User: How does a nanobody grip a mostly helical surface where greasy side chains lie among charged and polar ones? Burying the first kind is favorable, but burying the second without a partner costs energy. The target is L-dopachrome isomerase from Unionidae.

Target sequence: MTLTHVTVVLRTNVPPESIQKEFLSKMTTFISNLFGAETGNVVVELHTNIQMMRAGSTSPMINMNVHHNSDKVGTAKVELAGSIAQFLSREISMPFDRTQVLFFDTRKCS

Starting nanobody: QVQLAETGGGLVQPGGARTLSCAASESVESMIVLGWYRQAPGKPRELVAEIYKRGVTNYGDSLKGRFTISRDNAANTVNLQMNNLAPEDTALYYCNAVTYRGGRFYLYWGQGTQVTVSS

In silico complex, binder last:
């Protein structure tokens, strides 16, 4: 049985001061629970102060790439993306309609 | 539009228990995330519990074990069982739901139900 590994890369135009110090550990725990991955197999990479525009607006926004080897993603992308959007809305006040989540299956890339 | 209605609040003695219920105008089974939040006076709203469509649950810090979220598909409700209540649990409790429609996510909130734990 292959262990689940998840790497999430977040890019946002908000400054680092808008994101609590505990965000990386909270995101790690959240992703661990959501995918059933051990925390040691979760990587969280956060990039702040990125110049970004969506729909002609520079209002707060975030793009998140989820690299995974998980069978859970297949038919569940919408459910997982919605769960992540709720987490980001709760933890960093990110608007749902300015949050993008893309999933990449690392087994298909290698 | 999804409408959410909380019931079950009221006055509770310390050490007591209470179940909150949230009725939804659309199928709770179809919702991405259902959750309970609370807000005490002068404090920010905080997560109490949430349940994802596939059954994974998440709880606010220090609340696991005392509080249990569940989804009742037959009654079309999401419920919060609260045990061993203390004065610090006094708050306005809100239900919320995340839905997906037309390529977009939507967040809906109920109007809240007050739980007061007498000291």
């Amino acid at each position: 049985m292959t262990l689940t590994h998840v790497t999430v890369v977040l890019r946002t135009n908000v400054p680092p001061e808008s994101i609590q110090k505990e965000f990386l550990s909270k995101m790690t725990t959240f992703i661990s629970n959501l995918f059933g991955a051990e925390t040691g197999n979760v990587v969280v990479e956060l990039h702040t102060n990125i110049q970004m525009m969506r729909a002609g607006s520079t209002s707060p926004m975030i793009n998140m790439n989820v690299h995974h080897n998980s069978d859970k993603v297949g038919t569940a992308k919408v459910e997982l993306a919605g769960s992540i959007a709720q987490f980001l809305s709760r933890e960093i006040s990110m608007p749902f309609d300015r949050t993008q989540v893309l999933f990449f299956d690392t087994r298909k890339c290698s | 539009q999804v409408q959410l209605a909380e019931t079950g609040g009221g006055l509770v003695q310390p050490g007591g228990a209470r179940t909150l219920s949230c009725a939804a105008s659309e199928s709770v089974e179809s919702m991405i995330v259902l959750g309970w939040y609370r807000q005490a006076p002068g404090k920010p709203r905080e997560l109490v519990a949430e349940i994802y469509k596939r059954g994974v649950t998440n709880y606010g810090d220090s609340l696991k074990g005392r509080f249990t979220i569940s989804r009742d598909n037959a009654a079309n409700t999401v419920n919060l069982q609260m045990n061993n209540l203390a004065p610090e649990d006094t708050a306005l409790y809100y239900c919320n739901a995340v839905t997906y429609r037309g390529g977009r996510f939507y967040l809906y909130w109920g109007q809240g139900t007050q739980v007061t734990v007498s000291s």

Model: It has to match each patch in shape and chemistry. Here, target helices carry nonpolar F30 and V78, acidic E79 and basic R90, while a loop supplies F96. All structures and binding effects discussed are computed, and only experiments could confirm them. Numbering runs sequentially along each chain, with no antibody scheme. Mutations are always in the binder, and the parent is the best design so far.

User: The first mutant has V to I at position 33 in CDR1 and Y to T at position 52 in CDR2. V33 rests on target S83 and Q86, and Y52 on target F30 and S83. Does this improve binding?

Model: No, the prediction is roughly neutral, so the parent stays. I33 contacts target G82 and S83, and T52 hydrogen-bonds to target E79. Binder K53 loses its salt bridge to E79, so gains and losses may cancel.

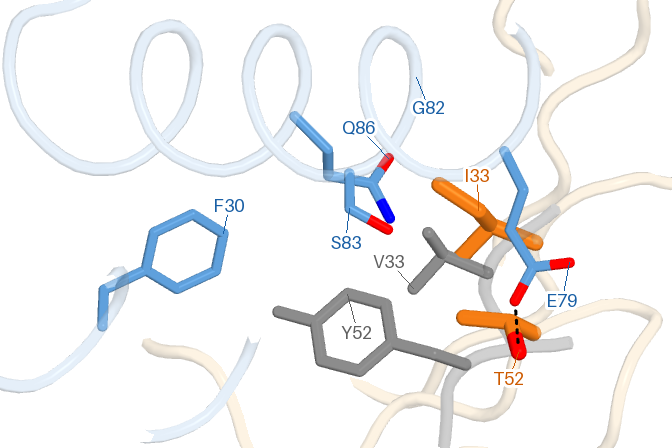
V to I at position 33 and Y to T at position 52, with old side chains gray, new ones orange, and target residues including F30, E79 and S83 blue. These views use one predicted model apiece and draw its polar contacts as dashes; only those that persist from model to model count as bonds in the text.

User: Take R to Y at position 54 in CDR2 with V to S at position 98 in CDR3. R54 forms a salt bridge with target E79, and V98 lies against target Q86 and F96. How does affinity change?

Model: It is predicted to fall sharply, and the mutant has no reliable placement on the target. Losing either the charge pair or the nonpolar contact with F96 could be responsible.

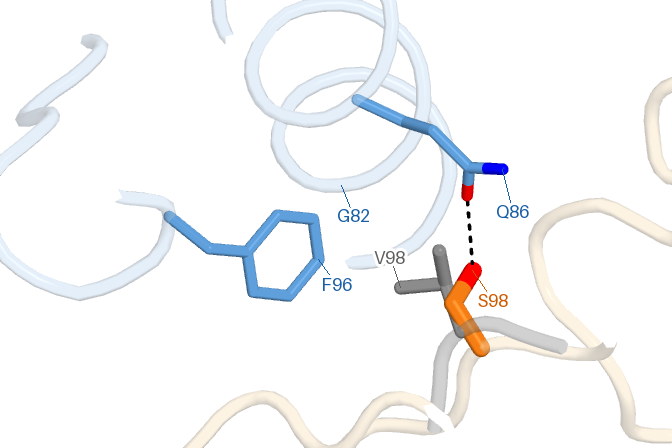
V to S at position 98, with target G82, Q86 and F96.

User: In CDR3, Y100 touches target V78, and F105 covers target V78, A81, G82 and F96. Claim: Y to H at position 100 with F to W at position 105 makes a better binder. Agree or disagree?

Model: Disagree; it is expected to bind worse, and its binding geometry is uncertain. Histidine may be too polar for this hydrophobic patch, or tryptophan too bulky.

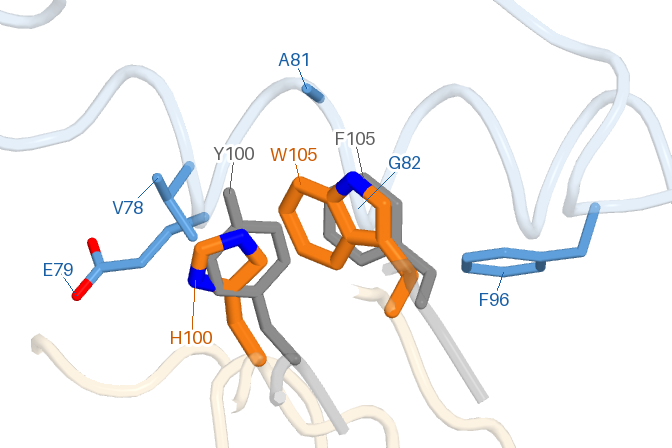
Y to H at position 100 and F to W at position 105, with target V78, A81, G82 and F96.

User: Can you tell me whether Y to R at position 100 with L to I at position 107 improves or worsens binding? These CDR3 residues contact target V78 and F96, respectively.

Model: It worsens predicted binding greatly, leaving no trustworthy model of the complex. A charge beside V78 is a plausible cause, though isoleucine's different branching could also matter.

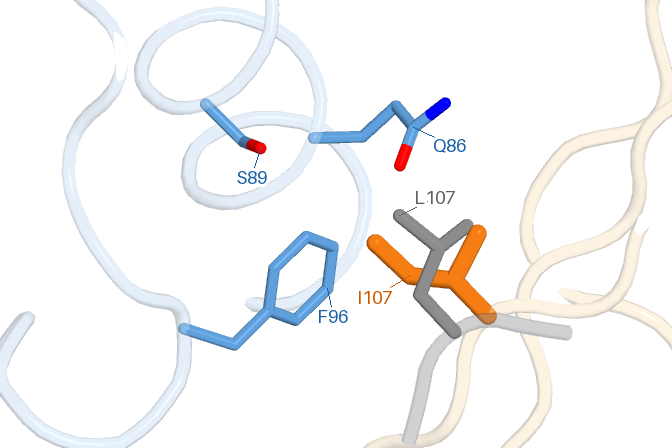
L to I at position 107, with target Q86, S89 and F96.

User: Does Y to R at position 52 with Y to S at position 100 improve binding? The first tyrosine meets target F30 and S83, the second target V78.

Model: No, computed binding is far worse, with no dependable pose. Both rings give way to polar groups, which probably cover the target's nonpolar surface poorly.

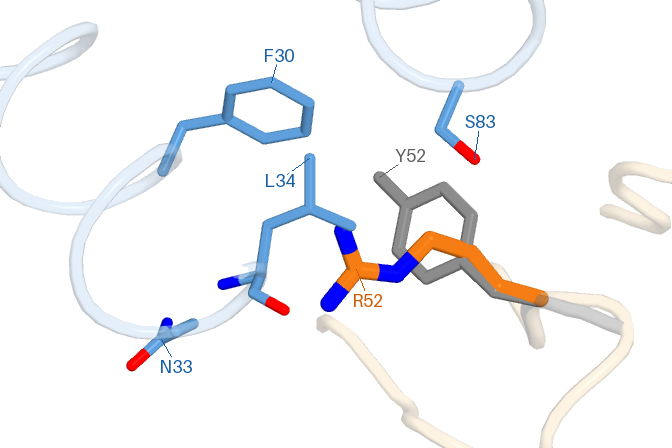
Y to R at position 52, laid onto the parent's pose, with target F30, N33, L34 and S83.

User: How does R to I at position 54 with F to N at position 105 change affinity? R54 pairs with target E79, and F105 spans the target patch from V78 to F96.

Model: It probably lowers it, and the model cannot place this mutant convincingly. Asparagine seems a poor substitute on a greasy patch, but the salt bridge is removed too, so the cause is unresolved.

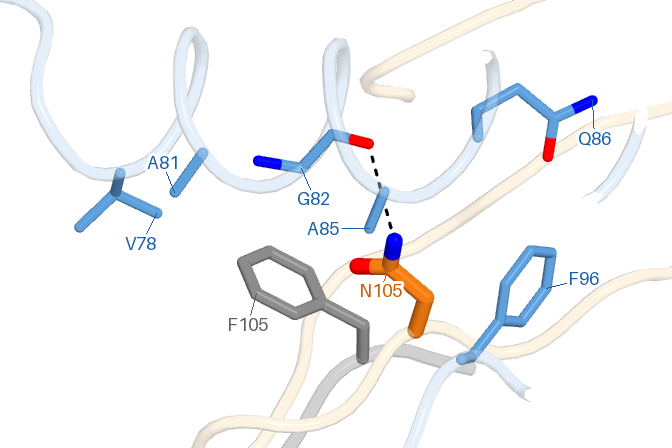
F to N at position 105, with target V78, A81, G82 and F96.

User: Again, Y52 contacts target F30 and S83, and R54 pairs with target E79. Claim: Y to I at position 52 with R to Q at position 54 beats the parent. Agree or disagree?

Model: Agree, it is predicted to bind better and becomes the parent. I52 leans on target E79, and Q54 on target A76 and E79. Binder K53 loses its salt bridge, while binder Y37 and E50 gain hydrogen bonds to target R90 and S83, respectively. This suggests that close packing around E79 can stand in for charge pairing.

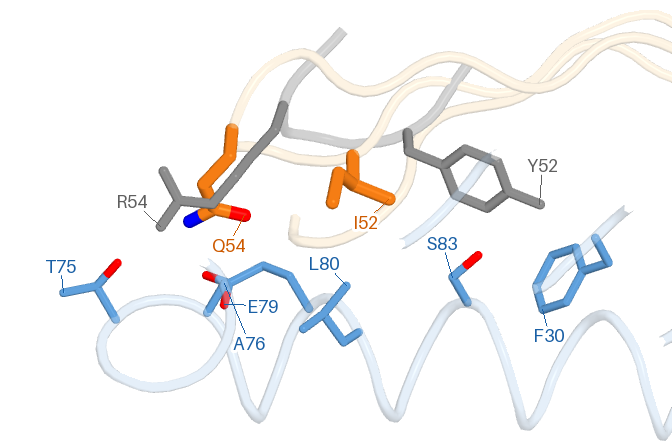
Y to I at position 52 and R to Q at position 54, with target F30, A76, E79 and S83.

User: V33 now touches target G82 and S83. E50, in CDR2, hydrogen-bonds to target S83 and forms a salt bridge with target R90. Can you tell me whether V to T at position 33 with E to S at position 50 helps or hurts?

Model: It hurts, according to the model. T33 only grazes the helix, and S50 holds no consistent contact. Serine is uncharged and probably too short to replace glutamate, while threonine makes position 33 less hydrophobic.

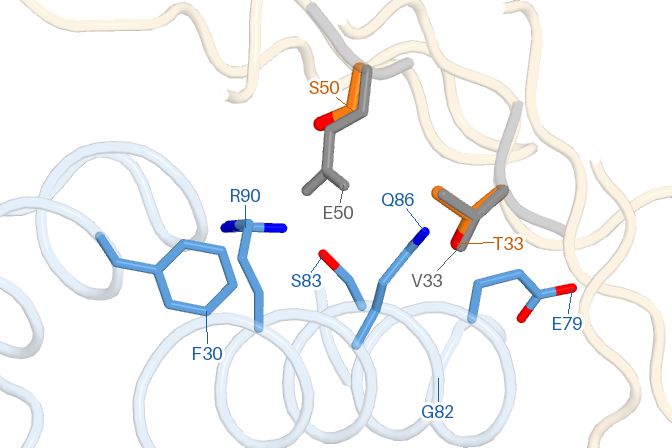
V to T at position 33 and E to S at position 50, with target G82, S83, Q86 and R90.

User: Does V to I at position 33 with N to Y at position 96 improve binding? V33 sits on target G82 and S83, and binder N96, in CDR3, hydrogen-bonds to target Q86.

Model: No, predicted binding is worse. I33 contacts target S83 and Q86, and Y96 lies against Q86 without the hydrogen bond. Binder I32, E50 and I52 also lose contacts, so the added bulk may nudge the binder out of position.

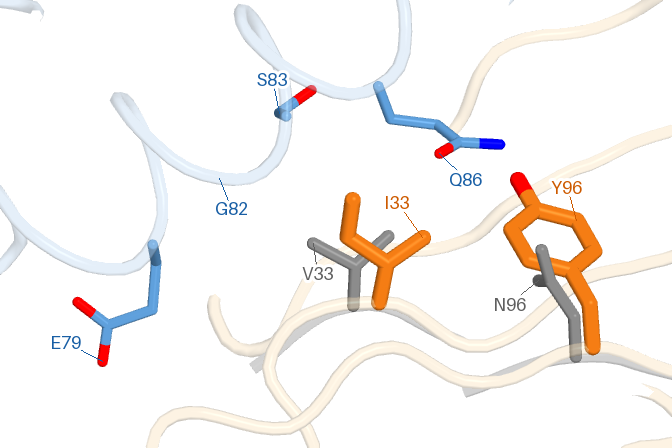
V to I at position 33 and N to Y at position 96, with target G82, S83 and Q86.

User: How does E to K at position 50 with L to W at position 107 change affinity? E50 engages target S83 and R90, while L107 now just brushes target Q86.

Model: It probably leaves it unchanged, and the parent stays. The binder adopts a different pose, with K50 making no lasting contact and W107 against target D97. That shift may explain how a charge reversal is tolerated; it doesn't show that lysine suits the original arrangement.

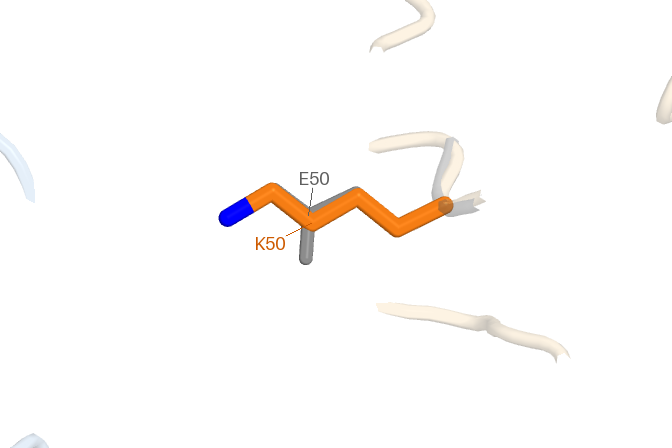
E to K at position 50, with the parent laid onto the new pose and no target residue close enough to draw.

User: Y100 contacts target V78, and F105 target V78, A81, G82 and F96. Claim: Y to F at position 100 with F to L at position 105 binds better. Agree or disagree?

Model: Disagree; it is predicted to be about equal, so neither mutation is kept. F100 retains V78, L105 retains A81 and F96, and binder L107 gains contact with F96. Hydrophobic coverage apparently suffices without the tyrosine hydroxyl or a ring at position 105.

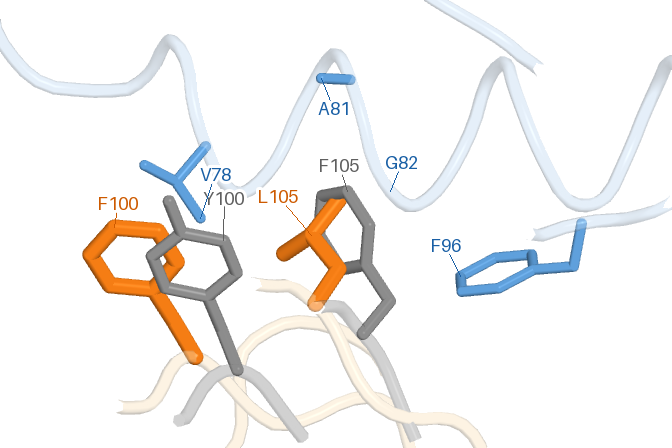
Y to F at position 100 and F to L at position 105, with target V78, A81, G82 and F96.

User: In CDR2, I52 rests on target E79 and V56 on target L34. Can you tell me whether I to T at position 52 with V to L at position 56 improves or worsens binding?

Model: It is expected to worsen it. T52 hydrogen-bonds to E79, but L56 leaves L34 and only skims target K72 and L80. Binder E50 loses its salt bridge, and binder T57 its backbone hydrogen bond to target N33. These losses seem to outweigh the gains.

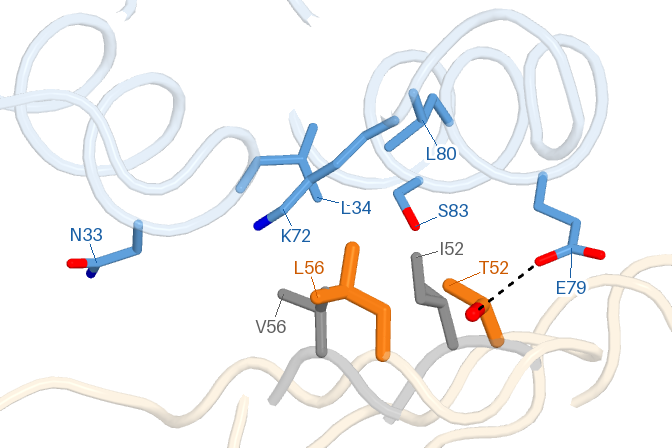
I to T at position 52 and V to L at position 56, with target L34, K72, E79 and L80.

User: Does V to Y at position 98 with F to R at position 105 improve binding? Both old residues contact target F96, and F105 also covers target V78, A81 and G82.

Model: No, modelled binding is worse. Y98 contacts target G82 and F96. R105 keeps F96 and hydrogen-bonds to the target backbone at F96 and T99, but abandons the helix. Those bonds may not repay the lost nonpolar packing.

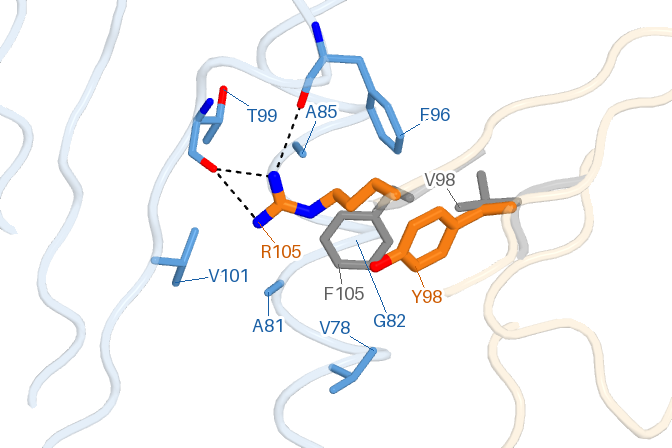
V to Y at position 98 and F to R at position 105, with target V78, A81, G82, F96 and T99.

User: How does T to R at position 57 with N to T at position 96 change affinity? T57, in CDR2, makes a backbone hydrogen bond to target N33, and N96 hydrogen-bonds to target Q86.

Model: Predicted affinity is about the same, so the parent stays. R57 keeps its bond, presumably because backbone bonding depends little on the side chain. T96 scarcely reaches Q86, which suggests that this hydrogen bond is dispensable.

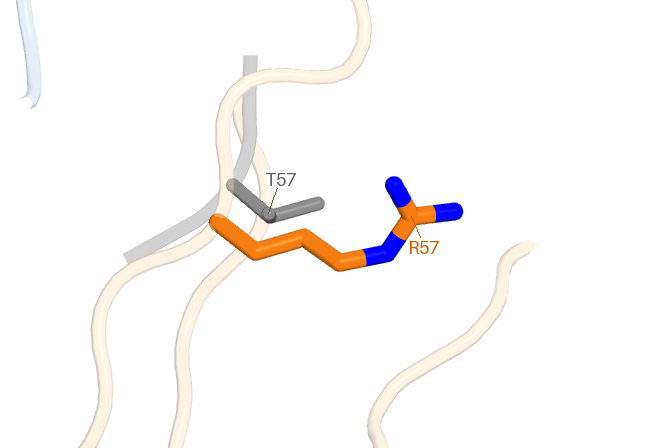
T to R at position 57, with no target residue near enough to draw.

User: E50 engages target S83 and R90, while its CDR2 neighbor N58 lightly touches target F30, N33 and R90. Claim: E to Q at position 50 with N to S at position 58 beats the parent. Agree or disagree?

Model: Disagree; it is computed to bind worse. Q50 keeps the S83 hydrogen bond but cannot form a salt bridge, and S58 only grazes target N33 and L34. Binder L47, V56 and T57 lose contacts too. The charge probably helps anchor this pose, though serine may share the blame.

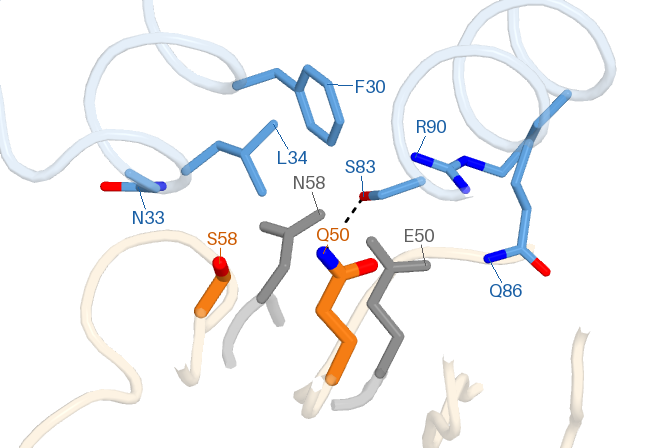
E to Q at position 50 and N to S at position 58, with target F30, N33, S83 and R90.

User: Can you tell me whether Q to G at position 54 with N to W at position 58 improves or worsens binding? Q54 lies on target A76 and E79, and N58 brushes target F30, N33 and R90.

Model: It improves predicted binding, and this mutant becomes the parent. G54 hardly touches E79, but W58 spreads across target T29, F30 and N33, and binder V56 gains contact with N33. The broad indole probably buries surface that asparagine left open, although glycine's contribution isn't isolated.

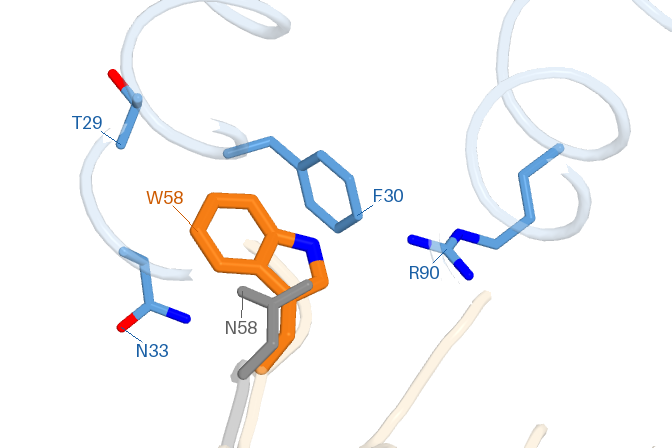
N to W at position 58, with target T29, F30, N33 and R90.

User: Does G to F at position 54 with V to L at position 98 improve binding? G54 makes only faint contact with target E79, and V98 rests on target Q86 and F96.

Model: Yes, the predicted gain is large, and both mutations are kept. F54 nestles among target K72, A76, E79 and L80, while L98 adds target G82 to valine's contacts. Both probably fill space with nonpolar surface, so they share the credit. The similar tyrosine at position 54 fared badly, but it came with serine at position 98 and a different parent.

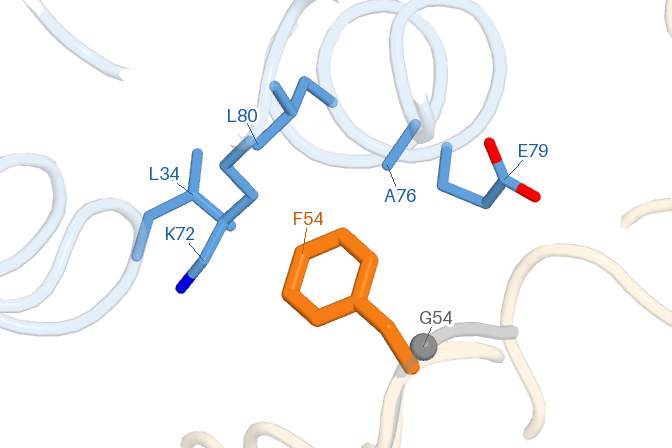
G to F at position 54, with target L34, K72, A76, E79 and L80.

User: Which design is best overall?

Model: That last mutant, which is predicted to bind far better than the start and has a confidently modelled interface. It carries Y to I at position 52, R to F at position 54, N to W at position 58 and V to L at position 98.

Final sequence: QVQLAETGGGLVQPGGARTLSCAASESVESMIVLGWYRQAPGKPRELVAEIIKFGVTWYGDSLKGRFTISRDNAANTVNLQMNNLAPEDTALYYCNALTYRGGRFYLYWGQGTQVTVSS

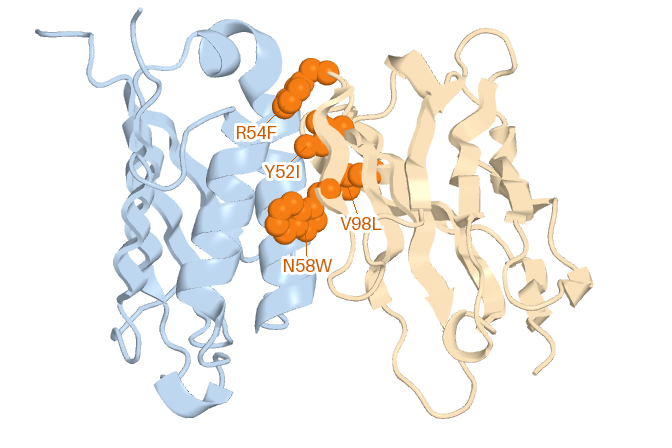
The whole final complex, with the target pale blue, the binder pale orange and side chains that differ from the start as orange spheres.

User: What does this target want from a binder?

Model: The predictions favor nonpolar coverage of its helices. In CDR2, that means compact I52 against target E79 and S83, aromatic F54 by target A76 and L80, and broad W58 over target F30. In CDR3, they favor leucine at position 98, an aromatic such as tyrosine or phenylalanine at position 100, and phenylalanine or leucine at position 105, together covering target V78, G82 and F96.

Polar contacts complete the modelled interface: binder E50 and Y37 engage target R90, binder K53 and D61 pair with target E79 and K26, respectively, and binder T57 makes its backbone bond to target N33.

The predictions argue against polar or charged replacements at positions 98, 100 and 105, and against neutralizing E50 in this pose. Since every mutant carries paired mutations, each single-position preference remains an inference.